# Shaping a minibinder against a DUF1579 protein

The target was a DUF1579 domain-containing protein from Qipengyuania, possibly a single domain of it. Its binding site lay mostly across beta strands and their neighboring loops. The binder was a helical miniprotein of 74 residues.

Target sequence: MITTSIALLFLQAASTDAPQPATPPPPPPRCEGENYEAFDFWVGEWQVTPAAGGDPIADSRIEKVSANCAIRETWMPYRGGHGTSLSAYDPQTNNWHQLWVGARPGRVFFDGGPHEGKMILTGYWGKDAQGNSQLVRMTYSVQGDGSVRQYGQASVDHGQTWTDSFDLIYRRKDAAE

Starting binder: RSIADLSYEEELMEAVRFAIKELKAEGKPLADVTPEDARRLAQEFVEKNPGLKHSIQVFVQFFNRLVDALSEEQ

Here is the predicted structure of the unmutated complex.
């Protein structure tokens, strides 16, 4: 019984044949290590600009929350309504999930994980003009200057072919300002 | 490229490619895919591809998201 194990650990000191050194109770599990930290590069206070250039379009606040078990984005565009996401590693499936809720009805689930230093999240989001469901792939990568690129692609054939969708650069709202 | 080198996303796309191919051979449109189909296809994919990093449940989860997306097209 998983919940009984903690109580049994406290009773192990009464165990039998040879004296055992006193064992402190195990610390509670923590959301730390490589799997939990794979998306930490996204944490920060950011100003967001299209990769093609032009004026910034949003502020984004990204925080470790829930005792470091999750990452929350507060997406704050200068035009339009705010959105929120929660991203987390799931040790049971050994992958990452994100729930996105924007300033309109509905939600988007993304699933994915790290690969070669990037985070890749994929989920069905919206429809094209013909009503076909769009599978969106978001690739997050750290750039040479410490900025973070969020590159979005869309597929209407369930991942067989991809077209560019959105491409954003997150630049730190630098503590030196 | 070996299966052991695939990312989560790449394994997922191979599973989707497999499912599309199987459904086409069965004459079943994607719009008619059921959660039972999702489980069956995920099981067949895993059985035919030893060396995958992820368990059948990862592929079942994604196929269920695909089924949900297609239901919203109704």
């Amino acid at each position: 019984m998983i919940t009984t194990s903690i109580a049994l650990l406290f009773l192990q000191a009464a165990s039998t044949d040879a004296p055992q050194p006193a064992t402190p109770p195990p610390p509670p599990p923590r959301c730390e290590g490589e799997n939990y930290e794979a998306f930490d590069f996204w944490v920060g206070e950011w100003q967001v600009t299209p990769a093609a250039g032009g004026d910034p379009i949003a502020d984004s606040r990204i925080e470790k929350v829930s005792a470091n078990c999750a990452i929350r984005e507060t997406w704050m565009p200068y035009r339009g309504g705010h959105g929120t996401s929660l991203s987390a590693y799931d040790p049971q499936t050994n992958n990452w999930h994100q729930l996105w809720v924007g300033a309109r009805p509905g939600r988007v689930f993304f699933d994915g994980g790290p690969h070669e230093g990037k985070m890749i999240l994929t989920g069905y989001w919206g429809k094209d003009a013909q009503g076909n469901s769009q599978l969106v792939r978001m690739t997050y990568s750290v750039q040479g200057d410490g900025s973070v690129r969020q590159y979005g692609q869309a597929s209407v054939d369930h991942g067989q072919t991809w077209t560019d969708s959105f491409d954003l650069i997150y630049r730190r709202k630098d503590a030196a300002e | 490229r070996s299966i052991a080198d695939l990312s989560y996303e790449e394994e997922l796309m191979e599973a989707v490619r497999f499912a599309i191919k199987e459904l086409k051979a069965e004459g079943k449109p994607l719009a008619d895919v059921t959660p039972e189909d999702a489980r069956r296809l995920a099981q067949e994919f895993v059985e035919k591809n030893p060396g995958l990093k992820h368990s059948i449940q990862v592929f079942v989860q994604f196929f269920n998201r695909l089924v949900d997306a297609l239901s919203e097209e109704q």

All structures here were modeled, so every effect on binding is a prediction, not a measurement.

At the outset, the binder's first helix met the target's Asn95, Ile120, Leu135 and Arg137, while its third ran past Thr93, Asp111, Tyr124 and Ser133. Both reached the target's His158. Each variant was built from and compared with the reference, meaning the best design up to that point.

## Around the target's His158 and Tyr124

Basically, Leu30 to Phe with Leu70 to Ile pushed predicted binding downward. The binder's loop residue 30 lost its faint touch on the target's His158, while Ile70 in helix 3 still rested there. Neither mutation could be blamed alone.

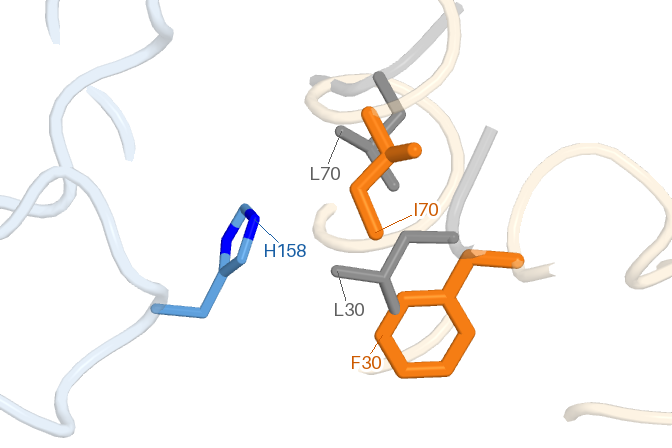
Leu70 to Ile and Leu30 to Phe near His158, with old side chains gray, new ones orange and target residues blue. The close-ups each come from a single predicted structure, whose polar contacts are dashed; the text counts only contacts that most of the models share.

Ile20 to Val with Ala69 to Leu earned a computed annotation of affinity-reducing. Val20 still grazed the target's His158, but no longer Gln160. Leu69 stayed against the target's Tyr124 but lost alanine's backbone hydrogen bond to Ser133, perhaps because its bulk held the helix away.

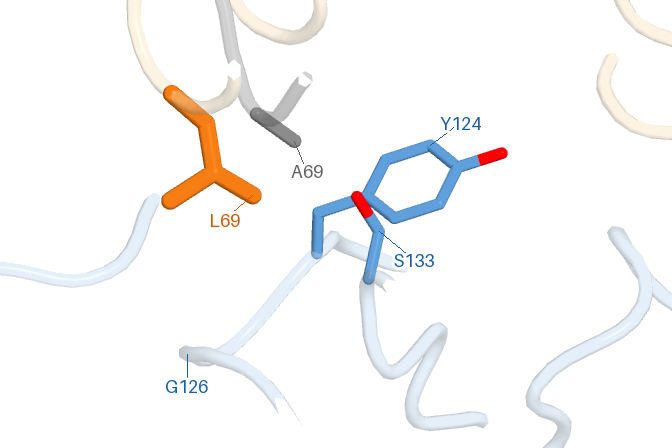
Ala69 to Leu beside the target's Tyr124, Gly126 and Ser133.

The variant combining Val16 to Pro and Phe62 to Tyr probably bound far worse, according to the model, which could not place it reliably. Val16 had touched the target's His158, and Phe62 its Leu135. Proline could have disrupted helix 1, or tyrosine could have buried an unpaired hydroxyl.

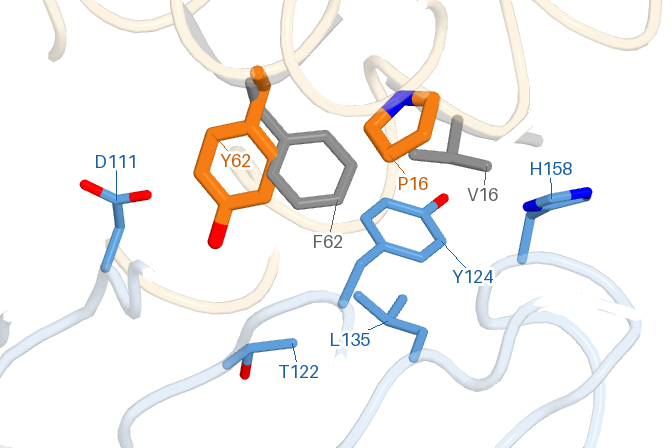
Phe62 to Tyr and Val16 to Pro with the target's Asp111, Thr122, Tyr124, Leu135 and His158.

## Along the binder's third helix

What happened to predicted binding with Arg65 to Tyr was that it went down. Arginine had lain against the target's Phe109 and formed a salt bridge with Asp111. Tyrosine kept Phe109 and reached Tyr124, but aromatic contact apparently could not replace the charge pair.

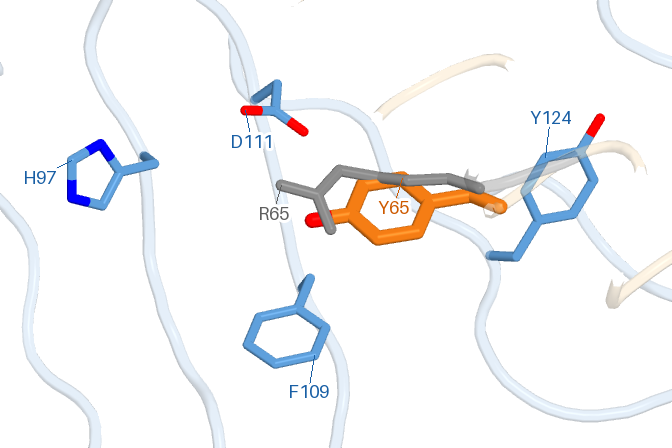
Arg65 to Tyr among the target's His97, Phe109, Asp111 and Tyr124.

Against this target, Val58 to Ala made for a far better predicted binder, which became the reference. Both side chains touched the target's Thr93, but the smaller one may have let the binder settle closer. The binder's Ser55 gained a hydrogen bond to the target's Gln92 backbone, Glu9 reached Thr122, and Phe62 traded Leu135 for Asp111, although Val16 left His158.

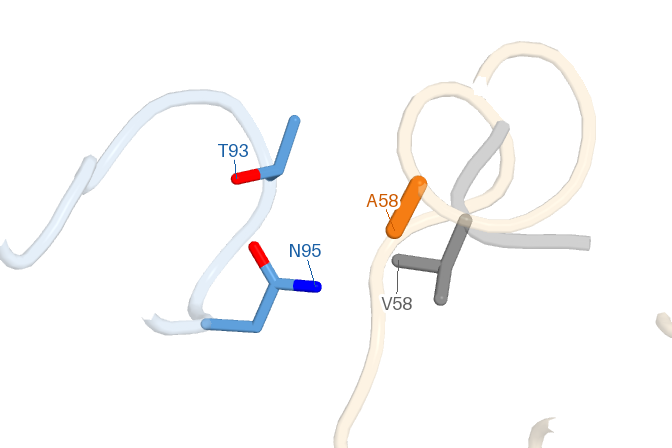
Val58 to Ala next to the target's Thr93 and Asn95.

As for Leu66 to Lys, the binder was expected to hold on far more loosely, and no dependable pose emerged. Leucine had nestled against the rings of the target's Tyr124 and His158, where burying a charge would likely be costly.

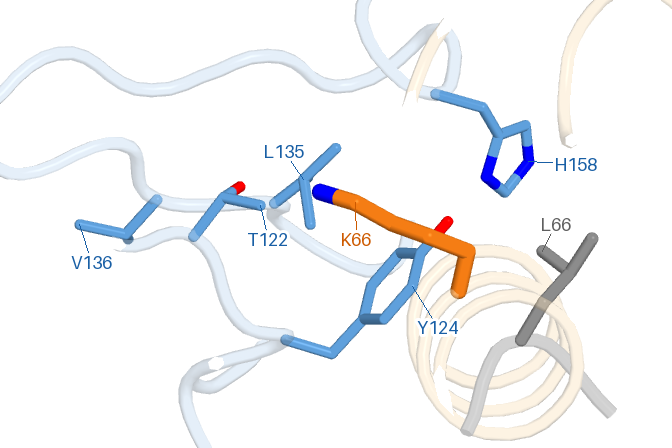
Leu66 to Lys, laid onto the earlier pose, near the target's Tyr124, Leu135 and His158.

Gln57 to Met with Arg65 to Lys pushed modeled binding sharply downward and left the placement uncertain. Gln57 had touched the target's Thr93, while Arg65 had engaged Phe109 and Asp111. Lysine retained the charge but lacked arginine's reach and flat tip, which may have mattered, though methionine could also have contributed.

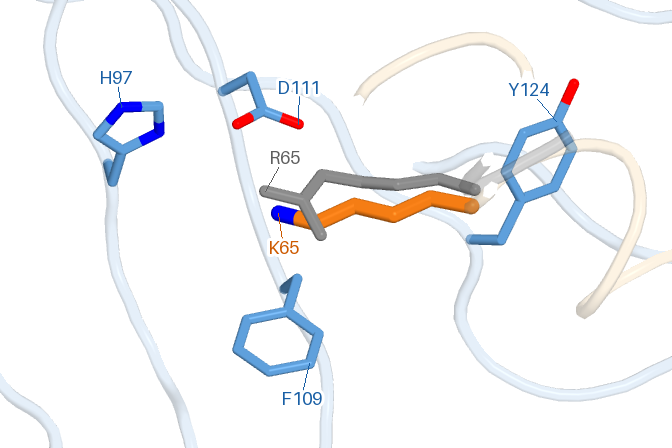
Arg65 to Lys, overlaid on the earlier pose, with the target's Phe109, Asp111 and Tyr124.

## The binder's N-terminal end and the Tyr124 patch

The predicted annotation for Ser7 to Pro was strongly affinity-reducing. Both residues lay against the target's His115, and the binder's Phe62 lost its contact with Thr122, which hardly explained so large a drop. Serine just ahead of a helix often caps it, so proline may have unsettled the start of helix 1.

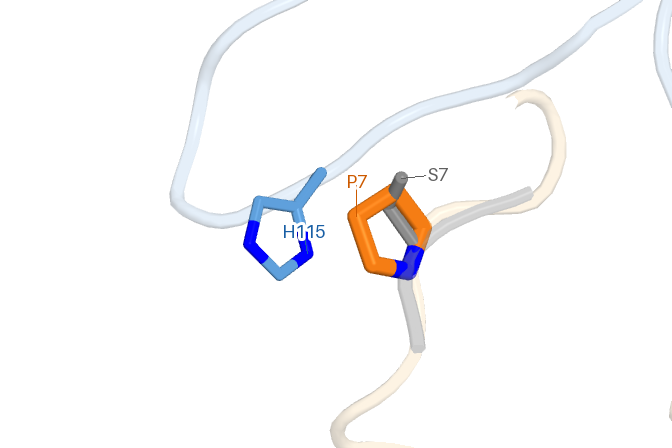
Ser7 to Pro beside the target's His115.

The variant with Asp5 to Leu and Leu66 to Thr was predicted to bind far worse. Binder position 5 only brushed the target's His115 either way. Thr66 kept the target's Tyr124 but lost His158, which the binder's Leu70 picked up. A short, polar side chain plausibly filled leucine's space poorly.

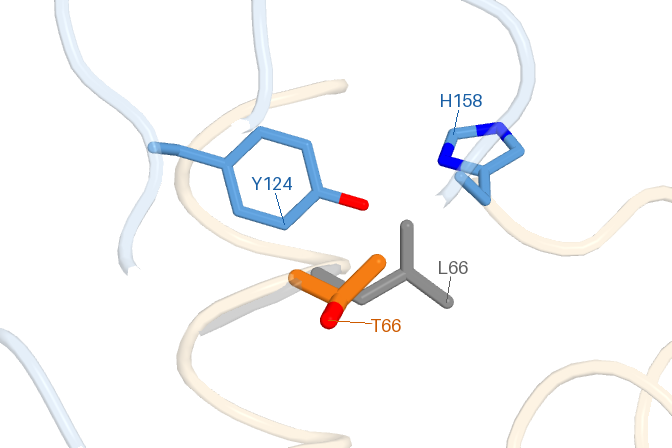
Leu66 to Thr with the target's Tyr124 and His158.

With Ala58 to Leu and Leu66 to Glu, computed binding went down steeply. The binder adopted a different pose, with position 58 off the target's Thr93 and position 66 off Tyr124 and His158. Extra bulk at the former and charge at the latter were both plausible causes.

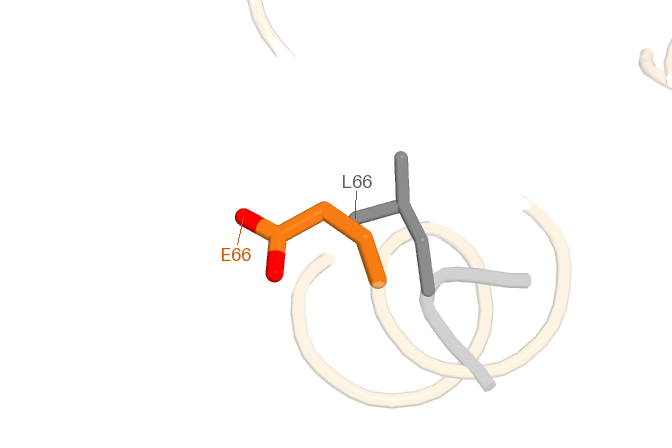
Leu66 to Glu, with the old binder laid onto the new pose and no target residue close enough to draw.

## Around the target's Gln92 to Asn95

Ser55 to Ala with Ala58 to Gly made for a far worse binder in the model, with no trustworthy pose. The binder's loop residue Ser55 had hydrogen-bonded to the backbone of the target's Gln92 and Thr93, and Ala58 had touched Thr93. The pair removed a hydroxyl and a methyl group, and glycine may also have loosened helix 3.

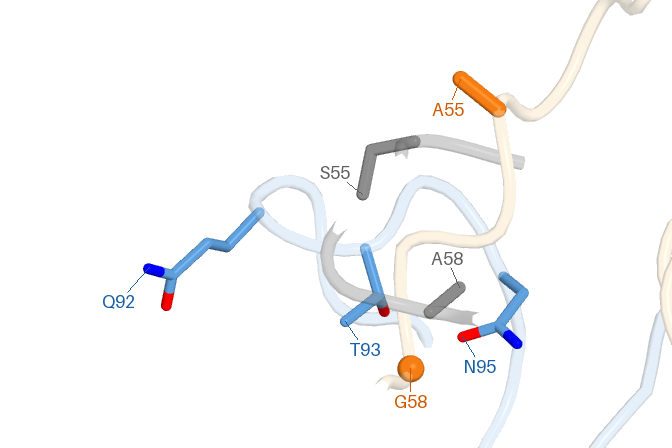
Ser55 to Ala and Ala58 to Gly, laid onto the earlier pose, by the target's Gln92, Thr93 and Asn95.

As for Tyr8 to Lys, the predicted grip was looser. The tyrosine in helix 1 had covered the target's Asn95, Gly112, Gly113 and Pro114. Lysine found no lasting partner and the pose changed, suggesting that this glycine-rich surface suited a flat ring.

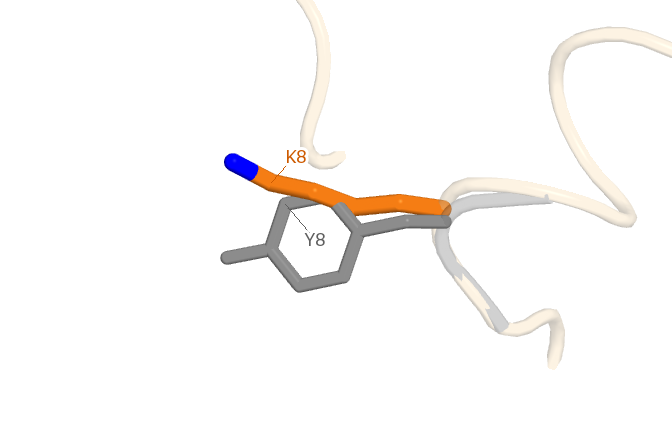
Tyr8 to Lys, with the old binder laid onto the new pose and no target residue within drawing range.

Basically, Ser55 to His drove predicted binding far downward, and the binder could not be positioned with confidence. Serine had fitted against the target's Thr93 and bonded to the backbone there and at Gln92. Histidine can also form hydrogen bonds, but its ring was probably too large to do so in the same space.

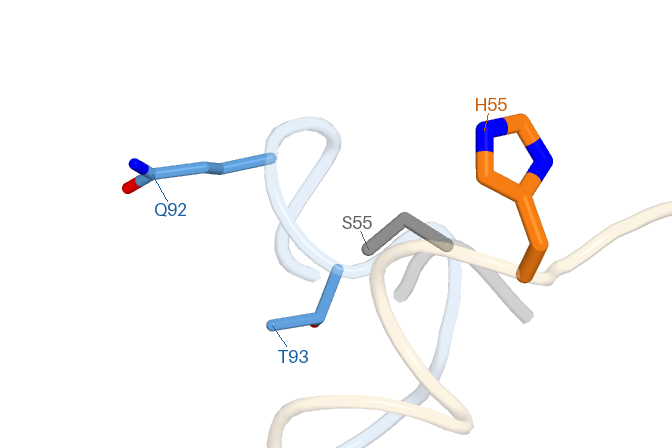
Ser55 to His, overlaid on the earlier pose, near the target's Gln92 and Thr93.

Met13 to Glu with Ser55 to Ala was annotated as strongly affinity-reducing in the prediction, and its pose was unresolved. Glutamate put a charge where methionine had met the target's hydrophobic Leu135, while alanine removed the hydroxyl beside Gln92 and Thr93. Either might have been enough.

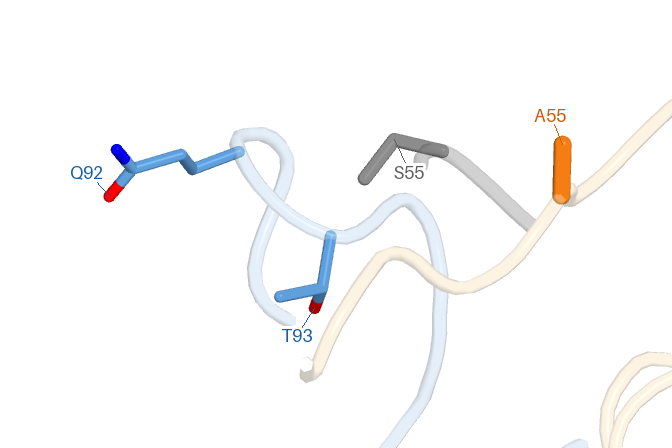
Ser55 to Ala, laid onto the earlier pose, beside the target's Gln92 and Thr93.

## The first helix and the loop before the third

The variant carrying Asp5 to Leu and Leu12 to Phe probably bound worse, the model suggested. Position 5 still skimmed the target's His115, and Phe12 touched Asp111 as leucine had. The larger ring may have displaced the binder's Phe62, which moved from the target's Asp111 and Thr122 to Leu135. New contacts from Arg17 to the target's Gln160 and Leu30 to His158 did not compensate.

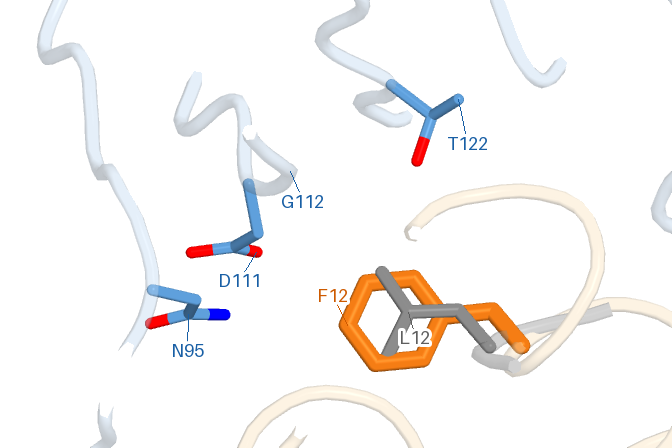
Leu12 to Phe among the target's Asn95, Asp111, Gly112 and Thr122.

With Lys53 to Ser, predicted binding fell a long way. The binder's backbone hydrogen bond to the target's Asn94 dwindled to a faint touch, and Ser55 lost bonds to the Gln92 and Thr93 backbone. Although lysine had bonded through its main chain, its side chain seemingly helped hold this loop in position.

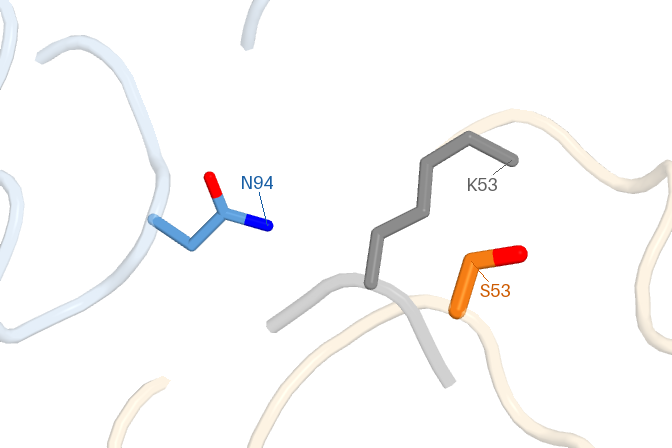
Lys53 to Ser next to the target's Asn94.

Ala31 to Lys with His54 to Lys made for a better predicted binder, and both were carried into the reference. Position 31 had no stable target contact before or after. Lys54 kept histidine's hydrogen bond to the target's Asn95 and added one to the Gly112 backbone, making its longer reach the likelier cause, though it was never tested alone. The binder's Val16 and Leu30 also met the target's His158, while Tyr8 shifted toward Asn94 and Ser55 released Gln92.

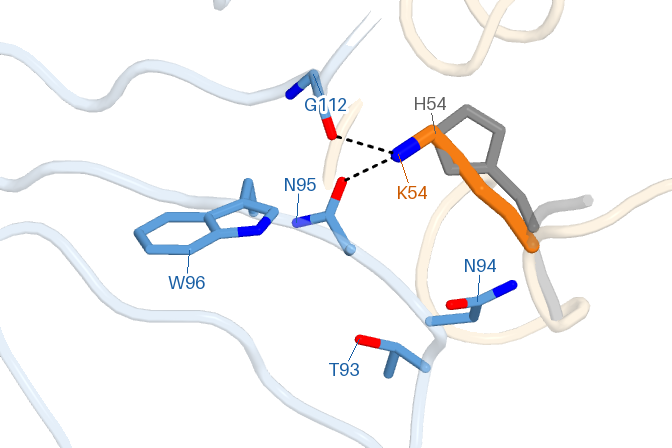
His54 to Lys with the target's Asn94, Asn95 and Gly112.

Regarding Ser7 to Pro with Tyr8 to Lys, the modeled hold was far looser. Pro7 stayed on the target's His115, and Lys8 hydrogen-bonded to Asn94 but gave up Pro114. The binder's Glu9 lost its salt bridge with the target's Arg137, and Leu70 left His158. Each mutation had also lowered predicted binding on its own.

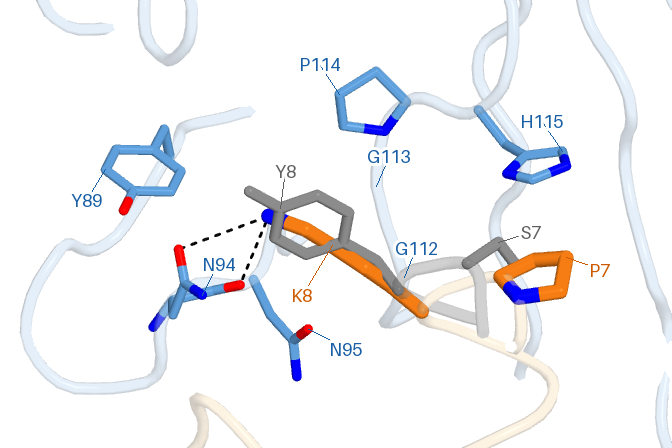
Tyr8 to Lys and Ser7 to Pro near the target's Asn94, Gly113, Pro114 and His115.

## What this surface asked of a binder

The best design overall carried Ala31 to Lys, His54 to Lys and Val58 to Ala. It was predicted to bind far better than the start, with a confidently modeled interface.

Final binder: RSIADLSYEEELMEAVRFAIKELKAEGKPLKDVTPEDARRLAQEFVEKNPGLKKSIQAFVQFFNRLVDALSEEQ

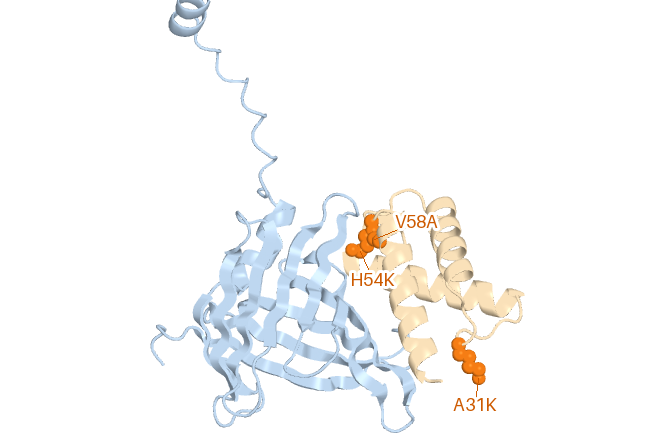
The final complex, with the target pale blue, the binder pale orange and side chains that differ from the start as orange spheres.

The predictions favored a close fit along the target's Thr93 to Asn95, with a small alanine at binder position 58, a compact serine at 55 and lysine at 53. Lysine at 54, reaching the target's Gly112 backbone, probably helped too.

Across the strands, they favored hydrophobic Leu66 on the target's Tyr124, Arg65 paired with Asp111, and Tyr8 over Gly113 and Pro114. The binder's Met13 and Phe62 against Leu135, Glu9 against Arg137, and Ala69 and Glu73 at Ser133 also carried the modeled interface, although none was varied alone.

The changes to avoid, on these predictions, were charged or polar side chains at binder position 66, bulk at 55 or 58, proline at 7, and the loss of the ring at 8 or the arginine at 65.